Scientist: The target is ETS-domain lacking, from Nymphalidae: MPTQARCDRVPPASCDTWGVDLRALQEDDLPLDPRRWSRLEAGRWVSVRGGRPERFPMNGKALCLMTMDMFRAREPEHGLNIYQDFRRRLGKALALQELLEKLSK

The starting nanobody, numbered sequentially along its chain, is: QVQLVESGGGLVQAGDSLRLSCAASGRTFSDYAMGWFRQAPGKERERVASIDSSGSSTDYADSVKGRFTISRDNAKRTLYLQMNTLKPEDTAVYYCAADSIEEGFYWGQGTQVTVSS

In silico complex, binder last:
Amino acid sequence: MPTQARCDRVPPASCDTWGVDLRALQEDDLPLDPRRWSRLEAGRWVSVRGGRPERFPMNGKALCLMTMDMFRAREPEHGLNIYQDFRRRLGKALALQELLEKLSK
Amino acid sequence: QVQLVESGGGLVQAGDSLRLSCAASGRTFSDYAMGWFRQAPGKERERVASIDSSGSSTDYADSVKGRFTISRDNAKRTLYLQMNTLKPEDTAVYYCAADSIEEGFYWGQGTQVTVSS
Repeated sequence: MPTQARCDRVPPASCDTWGVDLRALQEDDLPLDPRRWSRLEAGRWVSVRGGRPERFPMNGKALCLMTMDMFRAREPEHGLNIYQDFRRRLGKALALQELLEKLSK
Repeated sequence: QVQLVESGGGLVQAGDSLRLSCAASGRTFSDYAMGWFRQAPGKERERVASIDSSGSSTDYADSVKGRFTISRDNAKRTLYLQMNTLKPEDTAVYYCAADSIEEGFYWGQGTQVTVSS
């Protein structure tokens, strides 16, 4: 089982206790934090972005290990945009995590 | 497939330098982008530095920029990481990796770097 965080104990996407509306941050049916993506979720995300999911046989945590050039090697045409979308989503998730940690003090 | 063996780790003092090496065998070394990754106890593995197959493009984590230098010698089938100005926060097992696109990363077994204050 993953580590129990306060958000993990609340089923809805807007799970914080300070009224932060997580629905305003949701863009699609994927977990907001790409580090939580399963291999299947990552594959679907790649497919929607025009990539070949078989070239990304990895979950969200493994995607965090990849550079822009590794994305581009897998998808010369779409890899930059796929990489930028991953980093943007990860940045939002990290910023939210930091905010929630400060509010829980 | 490619087999990777890291060396050069050890116990050093803060401010010291170390040079890690990663020897590759098996398939053609020059076909792979390569990287150094590290994992501290209780933390997720993280990318430290990467280099493309020709050696012309490099990338570094913000925490090591200006202190660490990745390089490769394709004739010797060896990847290097020069680590300068080491900090206790750099303490980790360091892994060499080769990027196989459809099979993911090939990993070495790692070498321990411990930086005491």

Colleague: All the structures and binding effects here are computed rather than measured, and would need experiments to confirm them.

Scientist: Does Ser100Tyr together with Gly104Tyr, both in the binder's CDR3, make it a weaker binder?

Colleague: Yes, it is predicted to be far weaker. Originally, Ser100 only grazes the target's Arg74, and Gly104 its Pro57. With both tyrosines, the binder cannot be placed reliably, so there are no new contacts to interpret. The loop may lack room for one or both rings. The starting design remains the incumbent.

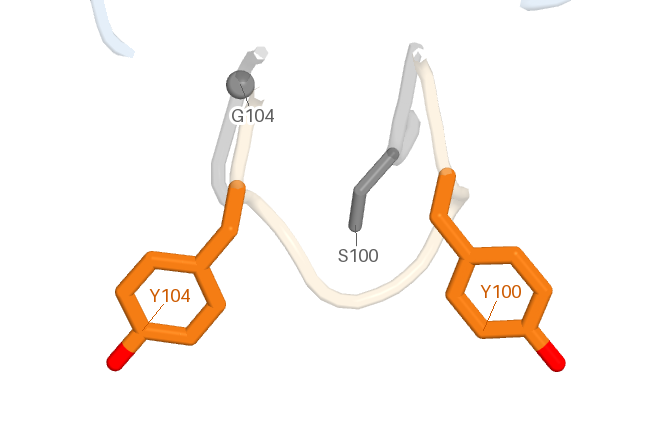
Ser100Tyr and Gly104Tyr are overlaid on the earlier pose, with old side chains gray and new ones orange; target residues, blue in close-ups, are too distant to appear here. Here and below, any dashes link polar atoms that lie close in one sampled model; some don't hold up in repeat predictions, and the text doesn't count them.

Scientist: Imagine a binder that differs from the incumbent only by Ser50Thr, in CDR2. How would its affinity compare?

Colleague: Its predicted affinity is much higher. Serine hardly reaches the target's Thr67 and Met70, whereas threonine packs against both. It keeps the hydroxyl and adds a methyl group, which plausibly fills a small gap. Elsewhere, the binder's framework Arg47 gains hydrogen bonds to the backbone of target Leu65 and Met66, while binder Ser57 loses one to target Asp69. This design becomes the incumbent.

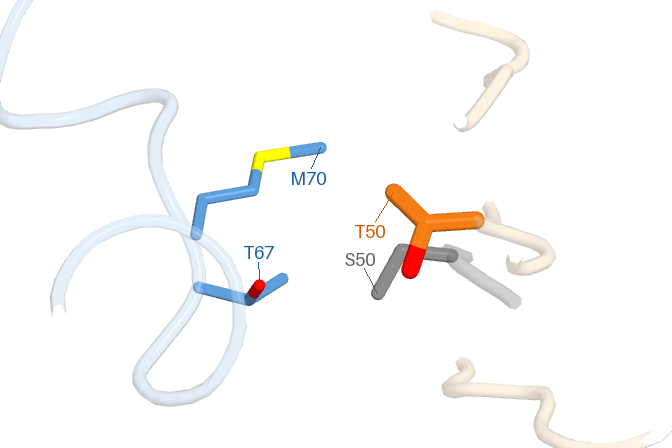
Ser50Thr is shown beside the target's Thr67 and Met70.

Scientist: Explain what the binder substitutions Ser57Arg and Ser100Glu do to binding.

Colleague: Together they enhance predicted binding. In CDR2, Ser57 only brushes the target's Asp69, while the longer, positive arginine forms a salt bridge with it. In CDR3, position 100 goes from a faint contact with target Arg74 to a backbone hydrogen bond, and neighbouring Ile101 gains one to Arg74 too. Either substitution could account for the gain, and both carry forward.

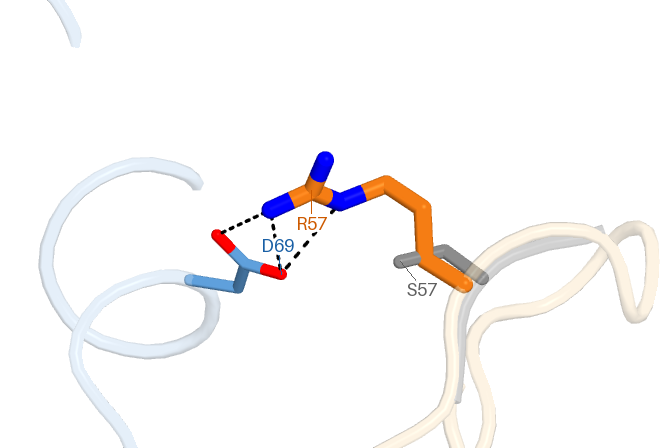
Ser57Arg is shown with the target's Asp69.

Scientist: What is the net effect of putting Asp99Phe and Glu102Tyr into the incumbent's CDR3?

Colleague: A large net loss in computed binding. Asp99 rests against the target's Met70 and forms a salt bridge with its Arg74, while Glu102 pairs with its Arg55. The aromatic design has no dependable pose. Lost charge pairing and added bulk are both plausible causes, and the incumbent stays.

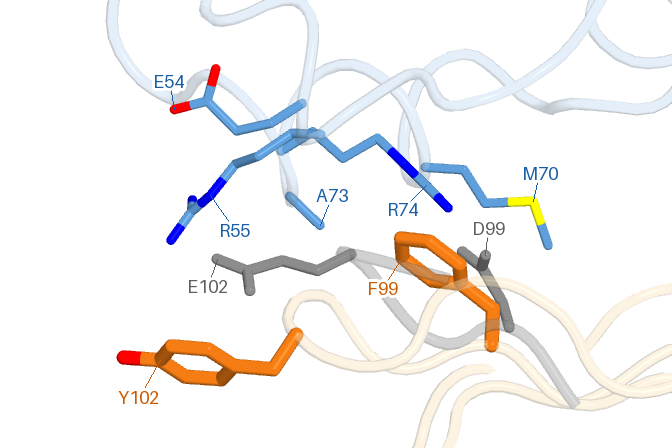
Asp99Phe and Glu102Tyr are overlaid on the earlier pose near target Glu54, Arg55, Met70, Ala73 and Arg74.

Scientist: Do Arg57Asn and Asp99Ser make the nanobody a weaker binder or a stronger one?

Colleague: A much weaker one, by prediction, so neither is kept. Arg57 and Asp99 form salt bridges with the target's Asp69 and Arg74, respectively. Their replacements are polar but uncharged, and no clear binding arrangement emerges. Removing two charge pairs probably costs too much, though their shares cannot be separated.

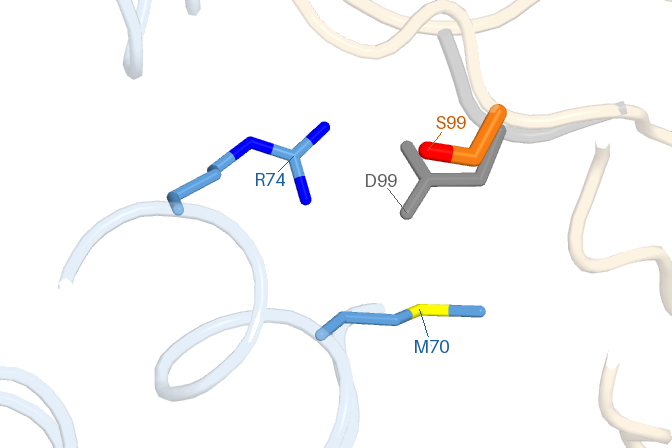
Asp99Ser is overlaid on the earlier pose beside target Met70 and Arg74.

Scientist: Suppose the only change to the incumbent is Glu102Asn. How would affinity compare?

Colleague: Expected affinity is roughly unchanged. The salt bridge to the target's Arg55 disappears, and asparagine only skims its Glu54, Arg55 and Pro57. Meanwhile, binder Asp59 settles against target Thr67. That may compensate, or the bridge may be worth little, since pairing charges means pulling them partly out of water. The incumbent keeps Glu102.

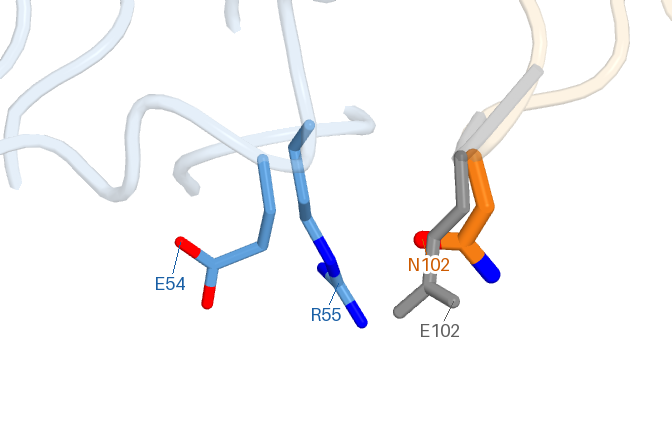
Glu102Asn is shown with the target's Glu54 and Arg55.

Scientist: Explain how the binder responds to Asp31Ser in CDR1 with Asp59Asn in CDR2.

Colleague: Modelled binding stays about the same. Position 31 has no persistent target contact with either residue, and position 59 just grazes the target's Thr67 before and after. These two negative charges appear to matter little here, and the pair is not adopted.

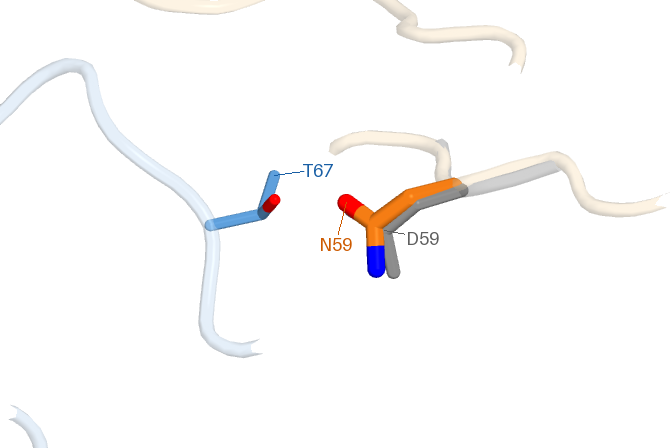
Asp59Asn is shown next to the target's Thr67.

Scientist: What is the net effect of giving the incumbent Asp31Ser alone?

Colleague: Essentially no net effect is predicted. Neither aspartate nor serine steadily touches the target, which suggests this CDR1 position lies outside the interface. The incumbent is unchanged.

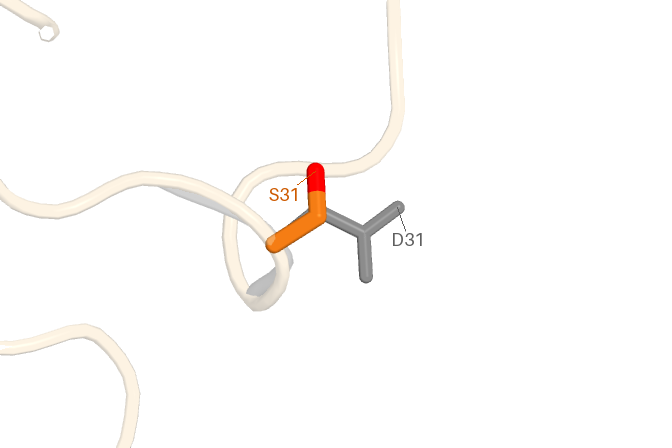
Asp31Ser is shown with no target residue near enough to draw.

Scientist: Does Phe105Tyr, in CDR3, weaken the binder's hold on the target?

Colleague: Yes, predicted binding is far weaker. Phe105 nestles against the target's Leu65, Met66 and Met70, a hydrophobic patch. Tyrosine adds just a hydroxyl, yet the design has no trustworthy pose. The likely reason is that the patch lacks room for that group, or buries it without a hydrogen-bond partner. Phenylalanine stays.

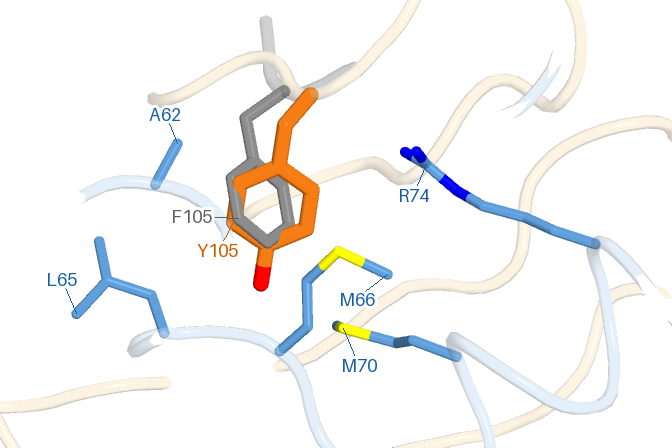
Phe105Tyr is shown among target Ala62, Leu65, Met66, Met70 and Arg74.

Scientist: Picture the incumbent with Asp59Asn and Glu100Gly. Where would its affinity stand?

Colleague: Higher, according to the prediction. Asn59 packs against the target's Thr67, which aspartate hardly reaches, and binder Glu102 adds packing against target Arg55. There are losses too. Gly100 has no steady target contact, the backbone hydrogen bonds from binder positions 100 and 101 to target Arg74 vanish, and binder Asp99 and Ile101 ease away from target Met70 and Ala73, respectively.

The contacts alone do not explain the gain. Since Asp59Asn makes little difference alongside Asp31Ser, glycine's flexibility may help, alone or in combination with asparagine. Both substitutions enter the new incumbent.

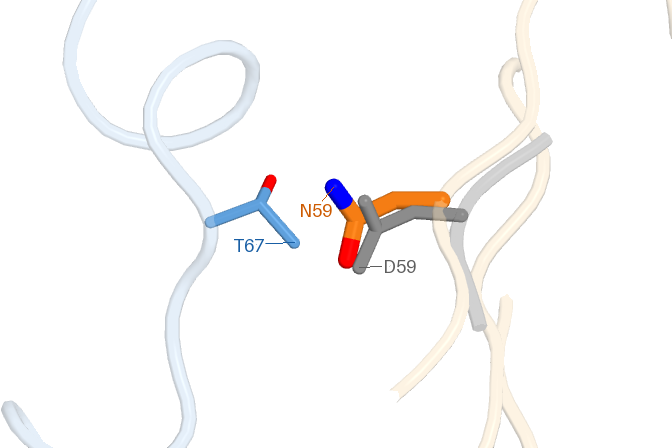
Asp59Asn is drawn with the target's Thr67.

Scientist: Explain what Gly104Gln and Phe105Ile, in the binder's CDR3, do to binding.

Colleague: They severely impair computed binding and are dropped. In the incumbent, Gly104 lightly touches the target's Pro57, and Phe105 lies against its Met66 and Met70. The new design cannot be positioned with confidence. Isoleucine is hydrophobic but may fit poorly in place of a flat ring, or glutamine may crowd the loop.

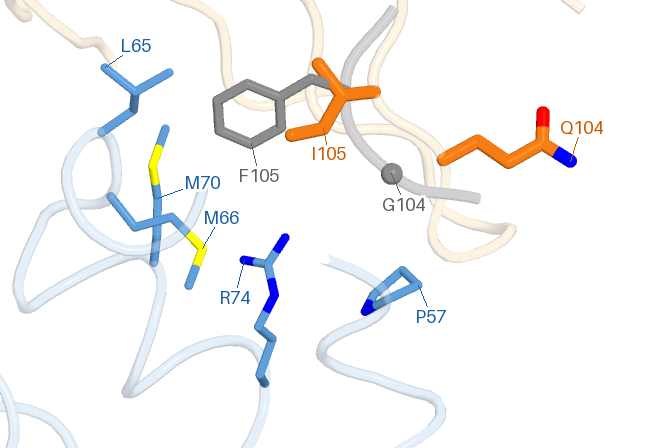
Gly104Gln and Phe105Ile are overlaid on the earlier pose near target Pro57, Leu65, Met66, Met70 and Arg74.

Scientist: What is the net effect when the incumbent takes Asn59Leu?

Colleague: No appreciable change in predicted binding. Leucine sits against the target's Thr67 just as asparagine does, so this CDR2 contact seems to accept polar or nonpolar side chains of similar size. Asn59 is retained.

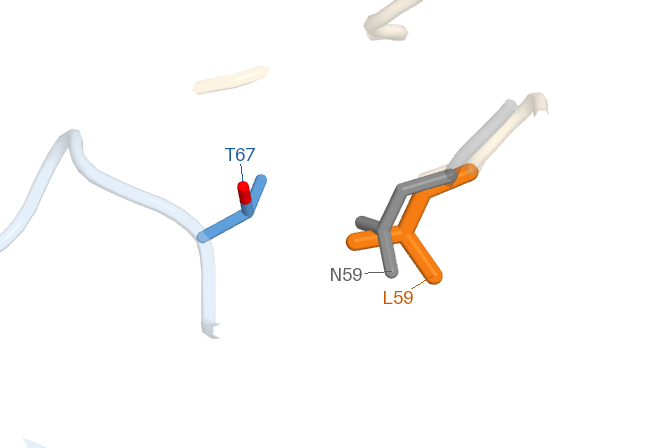
Asn59Leu is shown beside the target's Thr67.

Scientist: Does Gly104Leu on its own make the binder stronger or weaker?

Colleague: Far weaker in the prediction. Glycine makes only a glancing contact with the target's Pro57, yet leucine leaves no reliable pose. This position may have no space for a side chain, or CDR3 may need a backbone shape that glycine adopts most easily. Either would also fit the designs carrying tyrosine or glutamine here. Gly104 stays.

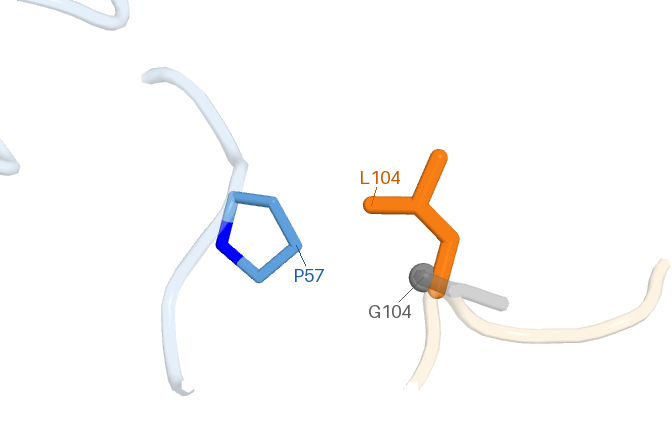
Gly104Leu is shown with the target's Pro57.

Scientist: Imagine the incumbent with only Asp99Glu and Ile101Thr changed. How would affinity compare?

Colleague: Expected affinity is much lower, so the incumbent stands. Asp99 forms a salt bridge with the target's Arg74, and Ile101 lies along its Arg55 and Arg74. The new contacts are unknown because the placement is uncertain. Glutamate keeps the charge but may overshoot, while threonine offers less nonpolar surface to the arginines' carbon chains. Either could be responsible.

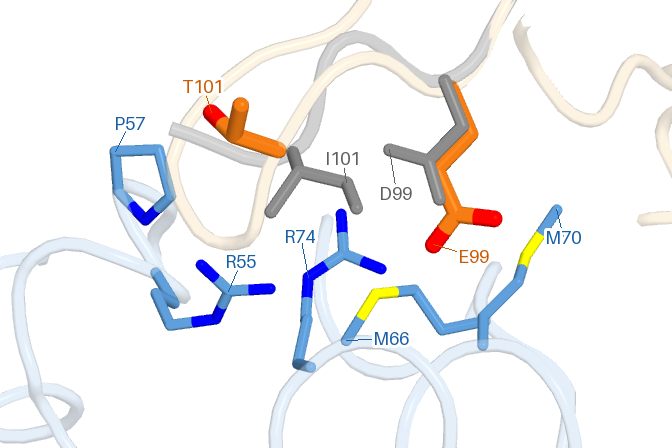
Asp99Glu and Ile101Thr are overlaid on the earlier pose near target Arg55, Pro57, Met66, Met70 and Arg74.

Scientist: Explain the effect of Thr50Ile with Gly104Lys in the binder.

Colleague: They greatly impair modelled binding, and neither carries forward. Thr50 fits against the target's Thr67 and Met70, and Gly104 skims its Pro57, but the substituted binder finds no convincing position. Losing the glycine could be enough, given Gly104Leu, so this says little about isoleucine at position 50.

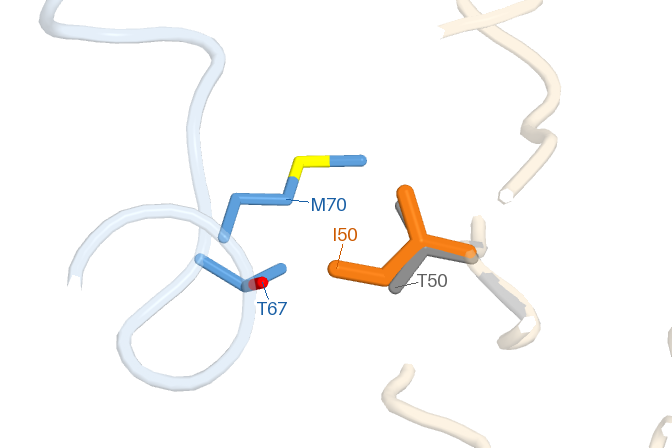
Thr50Ile is overlaid on the earlier pose beside target Thr67 and Met70.

Scientist: What is the net effect of Asp99Gly and Glu102His on the incumbent?

Colleague: A large predicted loss, so the incumbent holds. The substitutions remove the acidic partners of the target's Arg74 and Arg55, and no well-defined complex results. Since Glu102Asn is tolerated in an earlier design, losing Asp99 is the likelier cause, although histidine could bring problems of its own.

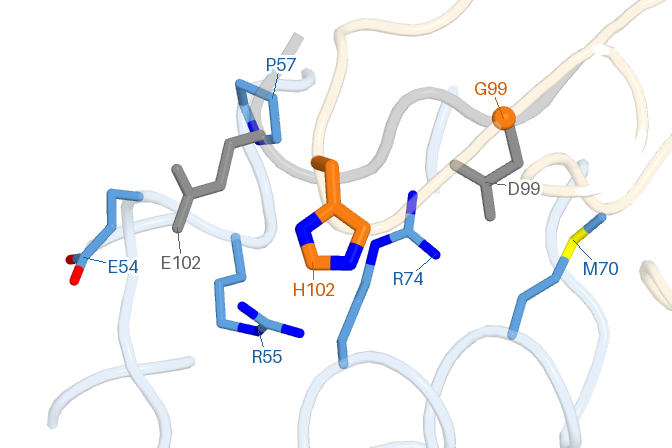
Asp99Gly and Glu102His are overlaid on the earlier pose near target Glu54, Arg55, Pro57, Met70 and Arg74.

Scientist: Which design is best overall?

Colleague: The one carrying Ser50Thr, Ser57Arg, Asp59Asn and Ser100Gly relative to the start. It is predicted to bind far better than the starting nanobody, with a confidently modelled interface. Its sequence is: QVQLVESGGGLVQAGDSLRLSCAASGRTFSDYAMGWFRQAPGKERERVATIDSSGSRTNYADSVKGRFTISRDNAKRTLYLQMNTLKPEDTAVYYCAADGIEEGFYWGQGTQVTVSS

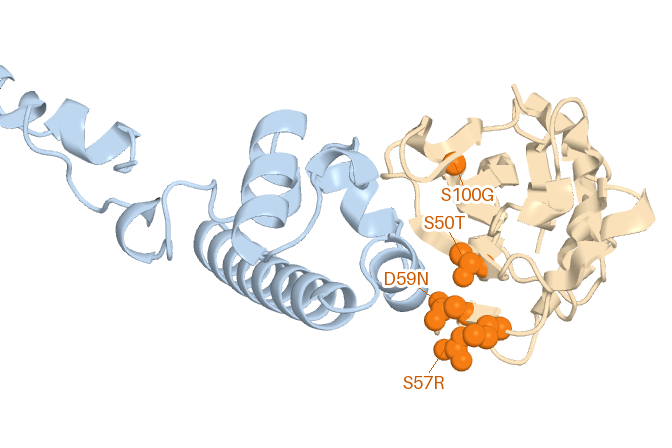
The whole final complex is shown with the target pale blue, the binder pale orange and side chains that differ from the start as orange spheres.

Scientist: What does this target want from a binder?

Colleague: The predictions favor snug hydrophobic packing flanked by complementary charges. The binder's Phe105 covers target Met66 and Met70, while its framework Phe37 and Trp107, never varied, cover target Leu65. Threonine at binder position 50, against target Thr67 and Met70, is the clearest single gain. Binder Arg47 hydrogen-bonds to the nearby target backbone, and binder position 59 accepts asparagine or leucine.

For charge pairing, they favor binder Arg57 opposite target Asp69, despite the target's Arg72 close by, and binder Asp99 opposite target Arg74, though neither position is varied alone. The binder's Glu44 pairs with target Lys61, and its nonpolar Ile101 lies against target Arg55 and Arg74. Its Glu102 also pairs with Arg55, but looks more replaceable.

In CDR3, the predictions favor keeping glycine at 104, and the best design has another at 100. They argue against adding a hydroxyl to Phe105, putting a bulky side chain at 104 and, less certainly, replacing Asp99.